The starting design is an 81-residue minibinder that sits against the Clp protease adaptor ClpS from an unclassified member of the Flavobacteriaceae, using mainly its N-terminal tip and first helix.

Target sequence: MVIRSLYKKIDFSTNPKVNPEDERQPIVKTERKHELILFNDEVNTFDYVTKTLMAVCDHTFIQAQQCTYIVHFSGKCVVKTGSISDLESRCIRLLDAGLTAEIV

Starting binder: FKASLKLLIKLFYIFLLNGLLPSYVFEDEEFREKAKKFIEKYKEIFPDGEPTDEGVGDPELLKAFNEVKDRRVELIKKHNQ

Predicted structure:
Amino acid sequence: MVIRSLYKKIDFSTNPKVNPEDERQPIVKTERKHELILFNDEVNTFDYVTKTLMAVCDHTFIQAQQCTYIVHFSGKCVVKTGSISDLESRCIRLLDAGLTAEIV
Amino acid sequence: FKASLKLLIKLFYIFLLNGLLPSYVFEDEEFREKAKKFIEKYKEIFPDGEPTDEGVGDPELLKAFNEVKDRRVELIKKHNQ
Repeated sequence: MVIRSLYKKIDFSTNPKVNPEDERQPIVKTERKHELILFNDEVNTFDYVTKTLMAVCDHTFIQAQQCTYIVHFSGKCVVKTGSISDLESRCIRLLDAGLTAEIV
Repeated sequence: FKASLKLLIKLFYIFLLNGLLPSYVFEDEEFREKAKKFIEKYKEIFPDGEPTDEGVGDPELLKAFNEVKDRRVELIKKHNQ
């Protein structure tokens, strides 16, 4: 008698009836990846924005410098992606720091 | 953002030296020639790597900076179409 478990993949058939484990549907991937966008302003200094991105978005120094540079010359940059709940807290912190940000 | 020309030129130099640009930018022959020219001029004027307000006024450095900066913008724009 051969005992099958979810742990072992010895399968002599394609018959799914012998797998009592609840077969999860392939989860339709929720495309709820949101973007936190930082916008340029003429009030805050480059250095302040760079340090704020490190603190709020968990950027490395180099990553924060690159994002700050892009915002400065191109007007906006995505600074973080993720779930709406995660980005909401980060967005509030950017706004509280005096920066202009939104989630899309 | 409030930023000095000195800071912007220094940061671009650092990005070039550390390869902090997309591969399709570095693969462009025109970009590489302009970047080489900018890096060489930067090192000539600032041998310790630290820029000065007087030095960033050099017209050849500014021309080289603007040429490589503008080519980067052009390449990113084309890629995102």

All structures and outcomes here come from computer prediction, not from measurement.

The binder's F1 nestles among the target's N40, D41, N44, V49, T68, V71 and H72, with its backbone hydrogen bonded to N40, D41 and H72. The binder's first helix then lays L7, L8, L11, F12 and F15 across a surface built around the target's F46 and Y69. Just beyond, binder L20 meets target I62 and Q66, while K69, on the binder's fifth helix, rests on target F73. This design is the current lead until a variant displaces it.

Under L8→A/F12→M, predicted binding to the target is worse, and no reliable pose emerges. Binder L8 normally fits among the target's F46, Y69, H72 and F73, while binder F12 leans on Y69. Alanine is probably too small to fill that aromatic cradle, although this design alone cannot separate the two replacements.

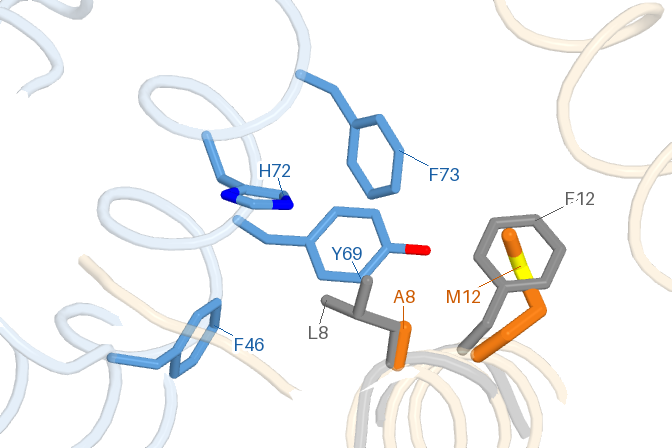
L8→A/F12→M laid onto the earlier pose near target F46, Y69, H72 and F73, with old side chains gray, new ones orange and target residues blue. Throughout, dashed lines are the polar contacts of just the one model drawn; the description keeps to bonds found in a majority of the models.

With F1→E/L8→V, predicted affinity falls sharply, again without a dependable pose. Glutamate brings a negative charge to a partly greasy pocket beside the target's D41, and valine shortens the side chain that reaches the target's aromatic rings. Either could be responsible.

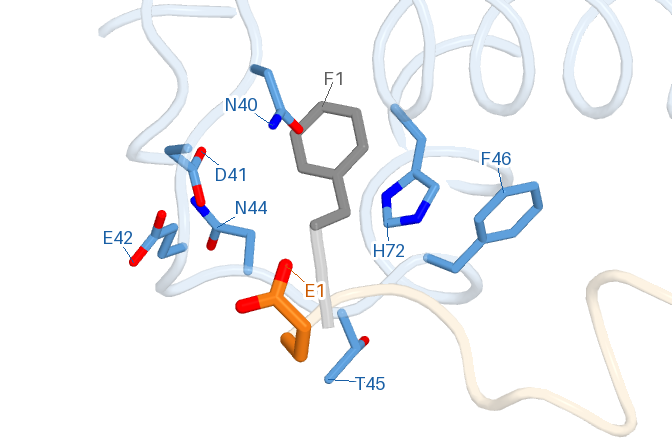
F1→E laid onto the earlier pose, with target N40, D41, N44 and H72.

Next comes L11→W, with no real predicted change from the current lead. Tryptophan keeps leucine's contacts with target F46 and Y69 and adds Q65, but the binder shifts. Its L8 loses target Y69 and F73, its F12 trades Y69 for F73, and its F1 and I14 pick up F46 and Y69, respectively. The gains and losses seem to cancel, and leucine stays.

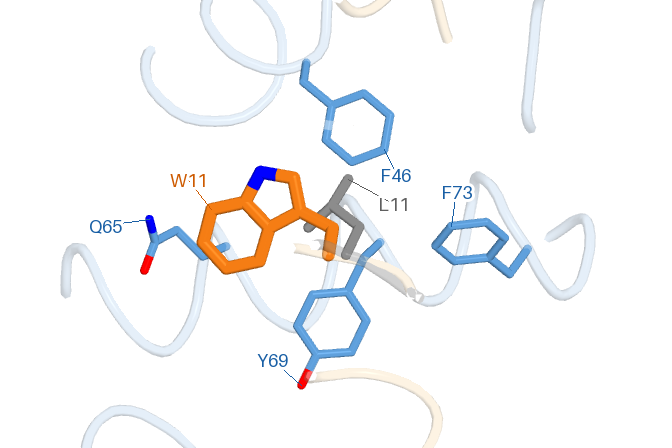
L11→W beside target F46, Q65, Y69 and F73, with the old binder laid onto the new pose.

According to the prediction, L17→K makes the binder far better at holding the target. Neither side chain at this first-helix position makes steady contact with ClpS. The gains appear on the binder's fifth helix, where R72 now hydrogen bonds to target Q66 and I76 touches target I70. Lysine may help the binder settle into a more suitable arrangement, but the contacts do not show how. This design becomes the current lead.

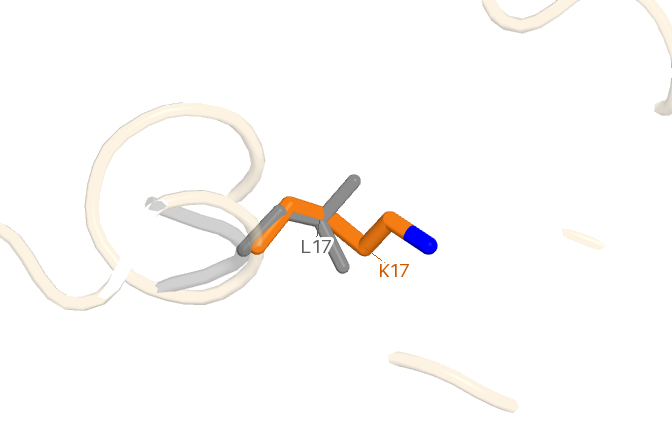
L17→K with the old binder laid onto the new pose and no target residue close enough to draw.

The model suggests that F15→I/I76→A leaves affinity much lower than before, with no trustworthy pose. In the current lead, binder F15 spreads over target Q65, Q66 and Y69, and binder I76 meets target I70. Both replacements shrink a hydrophobic contact surface, so the loss cannot be pinned on one.

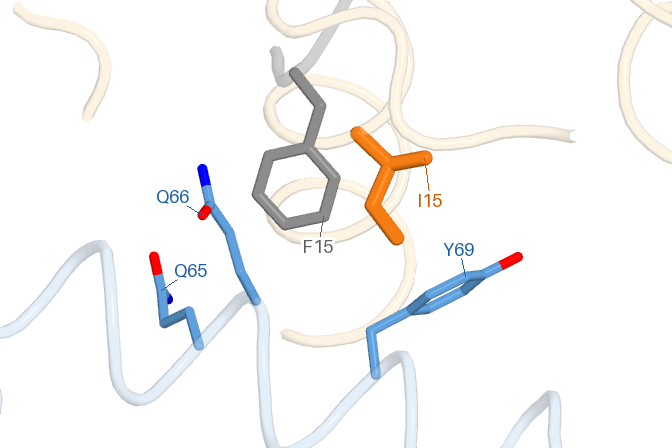
F15→I beside target Q65, Q66 and Y69.

Relative to the current lead, L21→Y greatly weakens the predicted association and leaves the pose uncertain. Binder L21 lies in a loop and only grazes target Q66, which hardly explains so large an effect. Perhaps the bigger ring disturbs the loop that also positions the binder's L20.

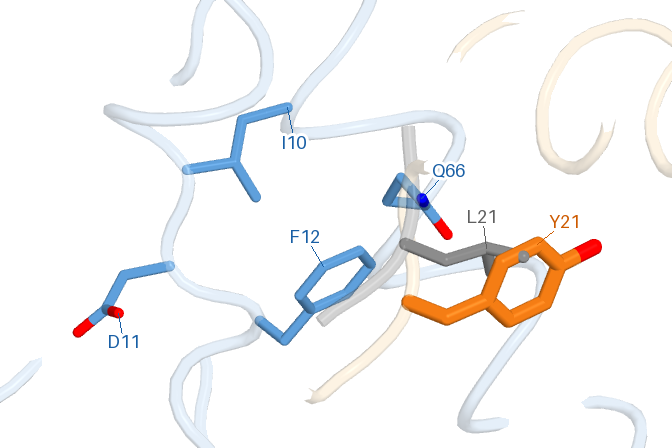
L21→Y with the target's I10, D11, F12 and Q66.

Under F12→W, computed binding is far worse. Binder F12 rests against target Y69, whereas the tryptophan variant has no convincing pose. The double ring may be too bulky for this spot in the helix face.

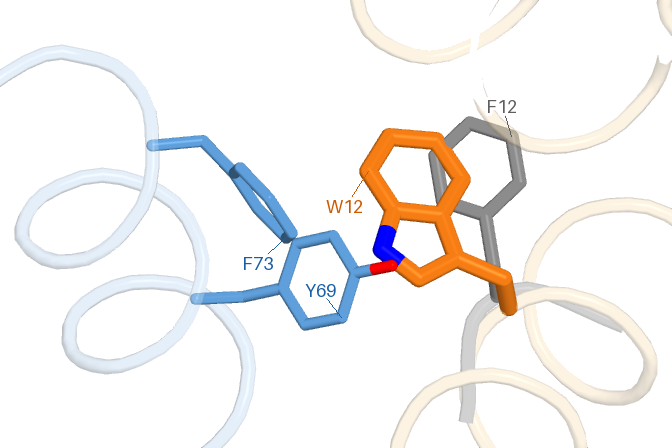
F12→W laid onto the earlier pose, next to target Y69 and F73.

With K69→Y, predicted affinity drops steeply, and the binder's placement is again unclear. Binder K69 lies against target F73, a contact that suits lysine's flexible hydrocarbon stem. Tyrosine might look like a natural partner for that ring, but its rigid shape may not fit the space available.

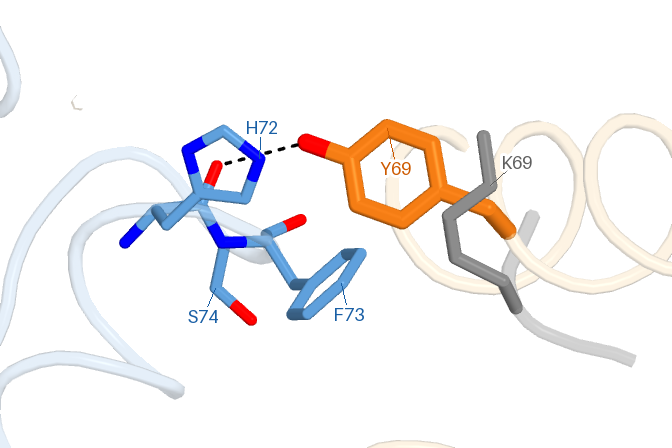
K69→Y near target H72, F73 and S74.

For A3→V, the prediction is essentially level with the current lead. Valine, in the binder's N-terminal stretch, keeps alanine's contact with target F46 and also reaches H72. The pose shifts, however, and binder L7 loses its hold on F46. This looks like an even trade, and alanine stays.

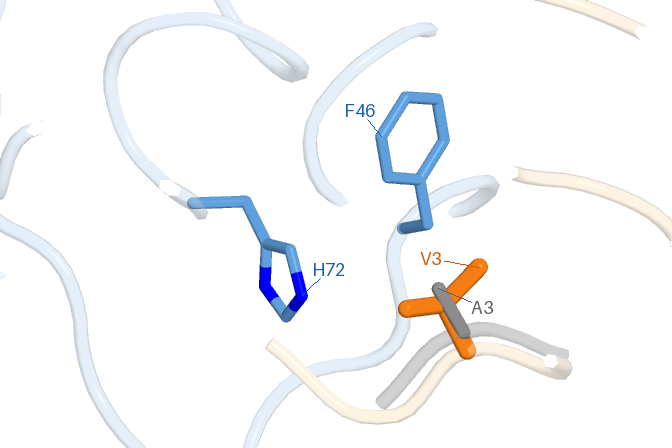
A3→V beside target F46 and H72.

According to the prediction, F1→L makes the binder much worse at holding the target. The backbone hydrogen bonds to target N40, D41 and H72 survive, as does packing against N44, V49 and H72. But the pose moves, and leucine gives up the packing against N40, D41, T68 and V71. Being hydrophobic is apparently not enough here: the side chain may also need to reach across the pocket.

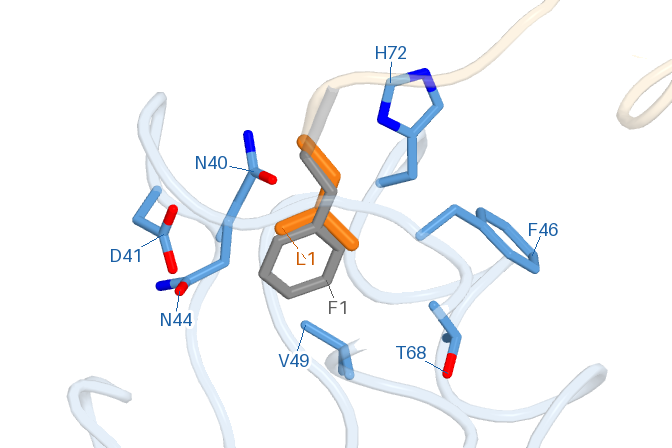
F1→L among target N40, D41, N44, V49, T68 and H72.

The model suggests that F12→M/L62→V leaves affinity higher than before. Methionine keeps the contact with target Y69, while position 62, on the binder's fifth helix, has no steady target contact as either leucine or valine. Nearby, binder F65 gains a contact with target F73. Neither replacement can take sole credit, but both carry forward in the current lead. Since methionine is tolerated here, L8→A becomes the likelier cause of the first design's setback.

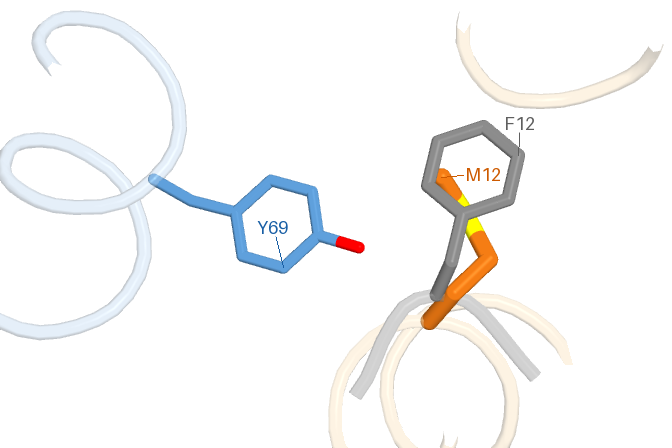
F12→M beside target Y69.

Relative to the current lead, K2→R/F15→S severely weakens the modelled association, and no reliable pose remains. Binder K2 lies against target V43 and T45 and makes backbone hydrogen bonds with N44 and F46, which arginine could in principle preserve. Serine, by contrast, removes the ring covering target Q65, Q66 and Y69. Both designs that replace F15 fare badly, which casts suspicion on that position, though neither changes it alone.

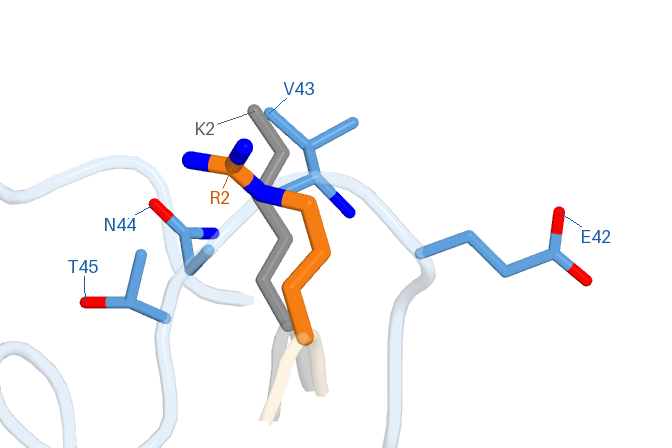
K2→R with target E42, V43, N44 and T45.

Under L5→P, predicted binding is about the same. Neither residue steadily touches the target, although binder R72 picks up a contact with target Y69. Proline often disrupts helices, but it is probably tolerated this near the start of one, where its missing backbone NH matters less. The replacement is not kept.

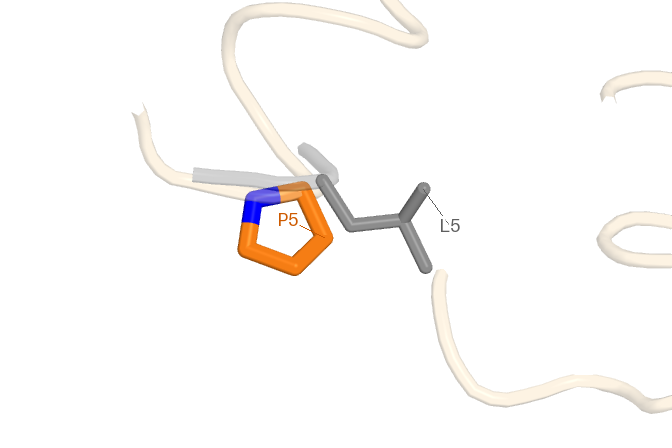
L5→P, with no target residue close enough to draw.

With R72→M, predicted affinity rises. The binder gives up arginine's hydrogen bond to target Q66, and methionine instead settles against target Y69 and F73. Binder P22 also gains a contact with target I70, and binder K77 with target S74. A flexible nonpolar side chain seems to suit these aromatic rings better than a charged one, and this design becomes the current lead.

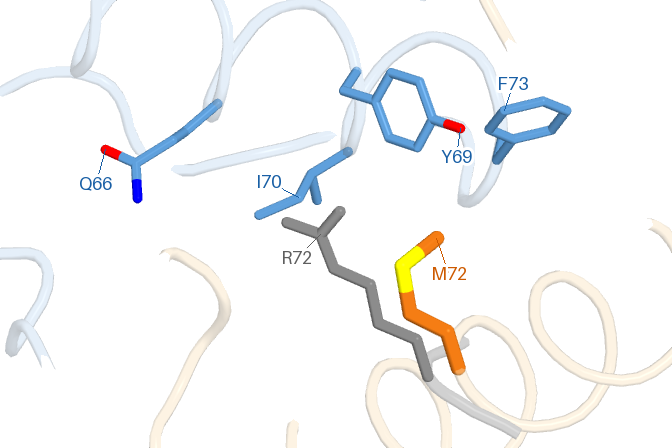
R72→M among target Q66, Y69, I70 and F73.

Next is G19→Y, which computes as roughly equal to the current lead. This binder loop position makes no steady target contact with either residue, and binder F1 loses its packing against target N44. The added ring appears to find nothing useful to hold, so glycine stays.

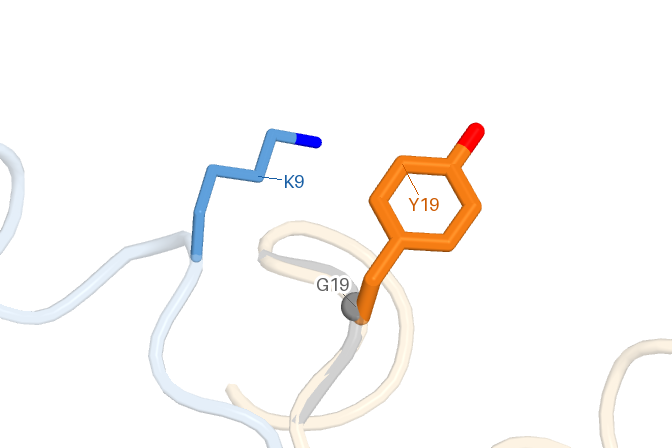
G19→Y near target K9, with the old binder laid onto the new pose.

According to the prediction, L7→K makes the binder no better or worse at holding the target. Lysine preserves leucine's contact with target F46 and adds a salt bridge to target D47. Such a pair may gain little because both charges must give up some of their surrounding water. Leucine is retained.

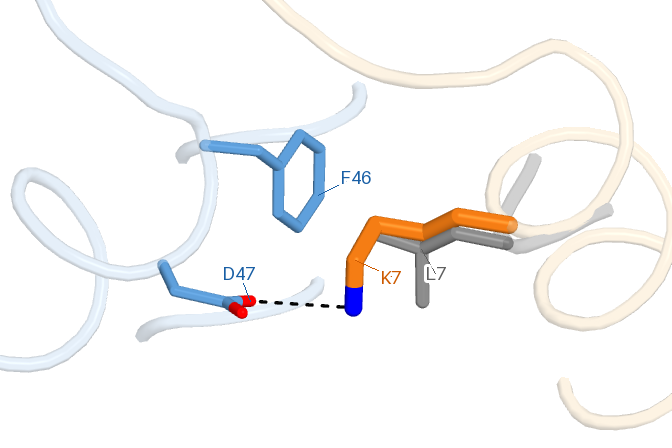
L7→K beside target F46 and D47.

The model suggests that F1→M leaves affinity about where it was. Methionine keeps the backbone hydrogen bonds and the packing against target V49, T68, V71 and H72, losing packing against N40, D41 and N44 but adding F46. Unlike leucine, it still reaches T68 and V71, which suggests that reach matters more than aromaticity in this pocket. The current lead keeps its phenylalanine.

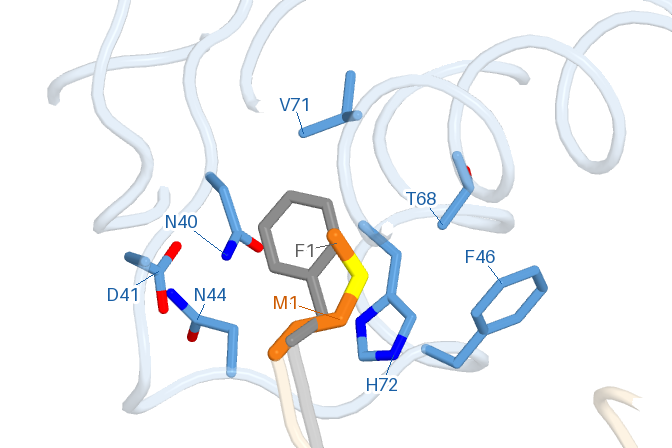
F1→M among target N40, D41, F46, T68, V71 and H72.

The best design overall carries F12→M/L17→K/L62→V/R72→M. It is predicted to bind far better than the start, with a confidently modelled interface in which the binder's fifth helix now lies along target Y69, I70, F73 and S74.

Final binder: FKASLKLLIKLMYIFLKNGLLPSYVFEDEEFREKAKKFIEKYKEIFPDGEPTDEGVGDPELVKAFNEVKDRMVELIKKHNQ

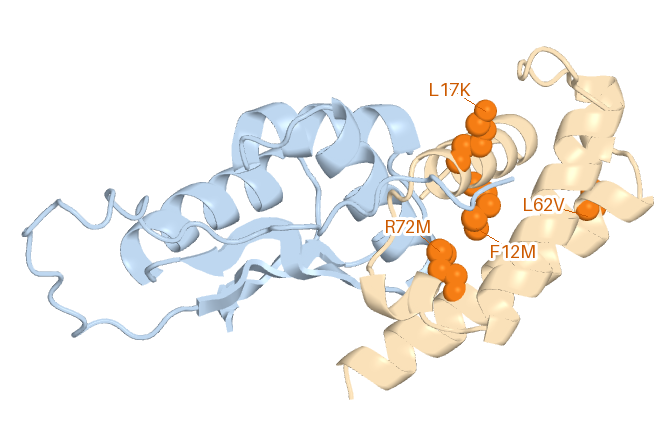
The whole final complex, with the target pale blue, the binder pale orange and side chains that differ from the start shown as orange spheres.

For this target, the predictions favor a binder whose first two residues hydrogen bond through their backbone to ClpS, with phenylalanine or methionine at position 1 reaching target T68 and V71. Behind that anchor, they favor a hydrophobic helix face over target F46 and Y69: leucine at 8, methionine or phenylalanine at 12, and phenylalanine at 15, though the evidence for 8 and 15 comes from paired replacements. On the fifth helix, they favor flexible side chains against the target's aromatic rings, with lysine at 69 and methionine at 72. Lysine at 17 brings a large predicted gain without steadily touching the target.

The predictions argue against leucine at binder position 1, tryptophan at 12 and tyrosine at 21 or 69, and more tentatively against shrinking 8 or 15. Extra bulk at 3, 11 or 19 and a salt bridge from 7 appear to be tolerated, but bring no predicted advantage.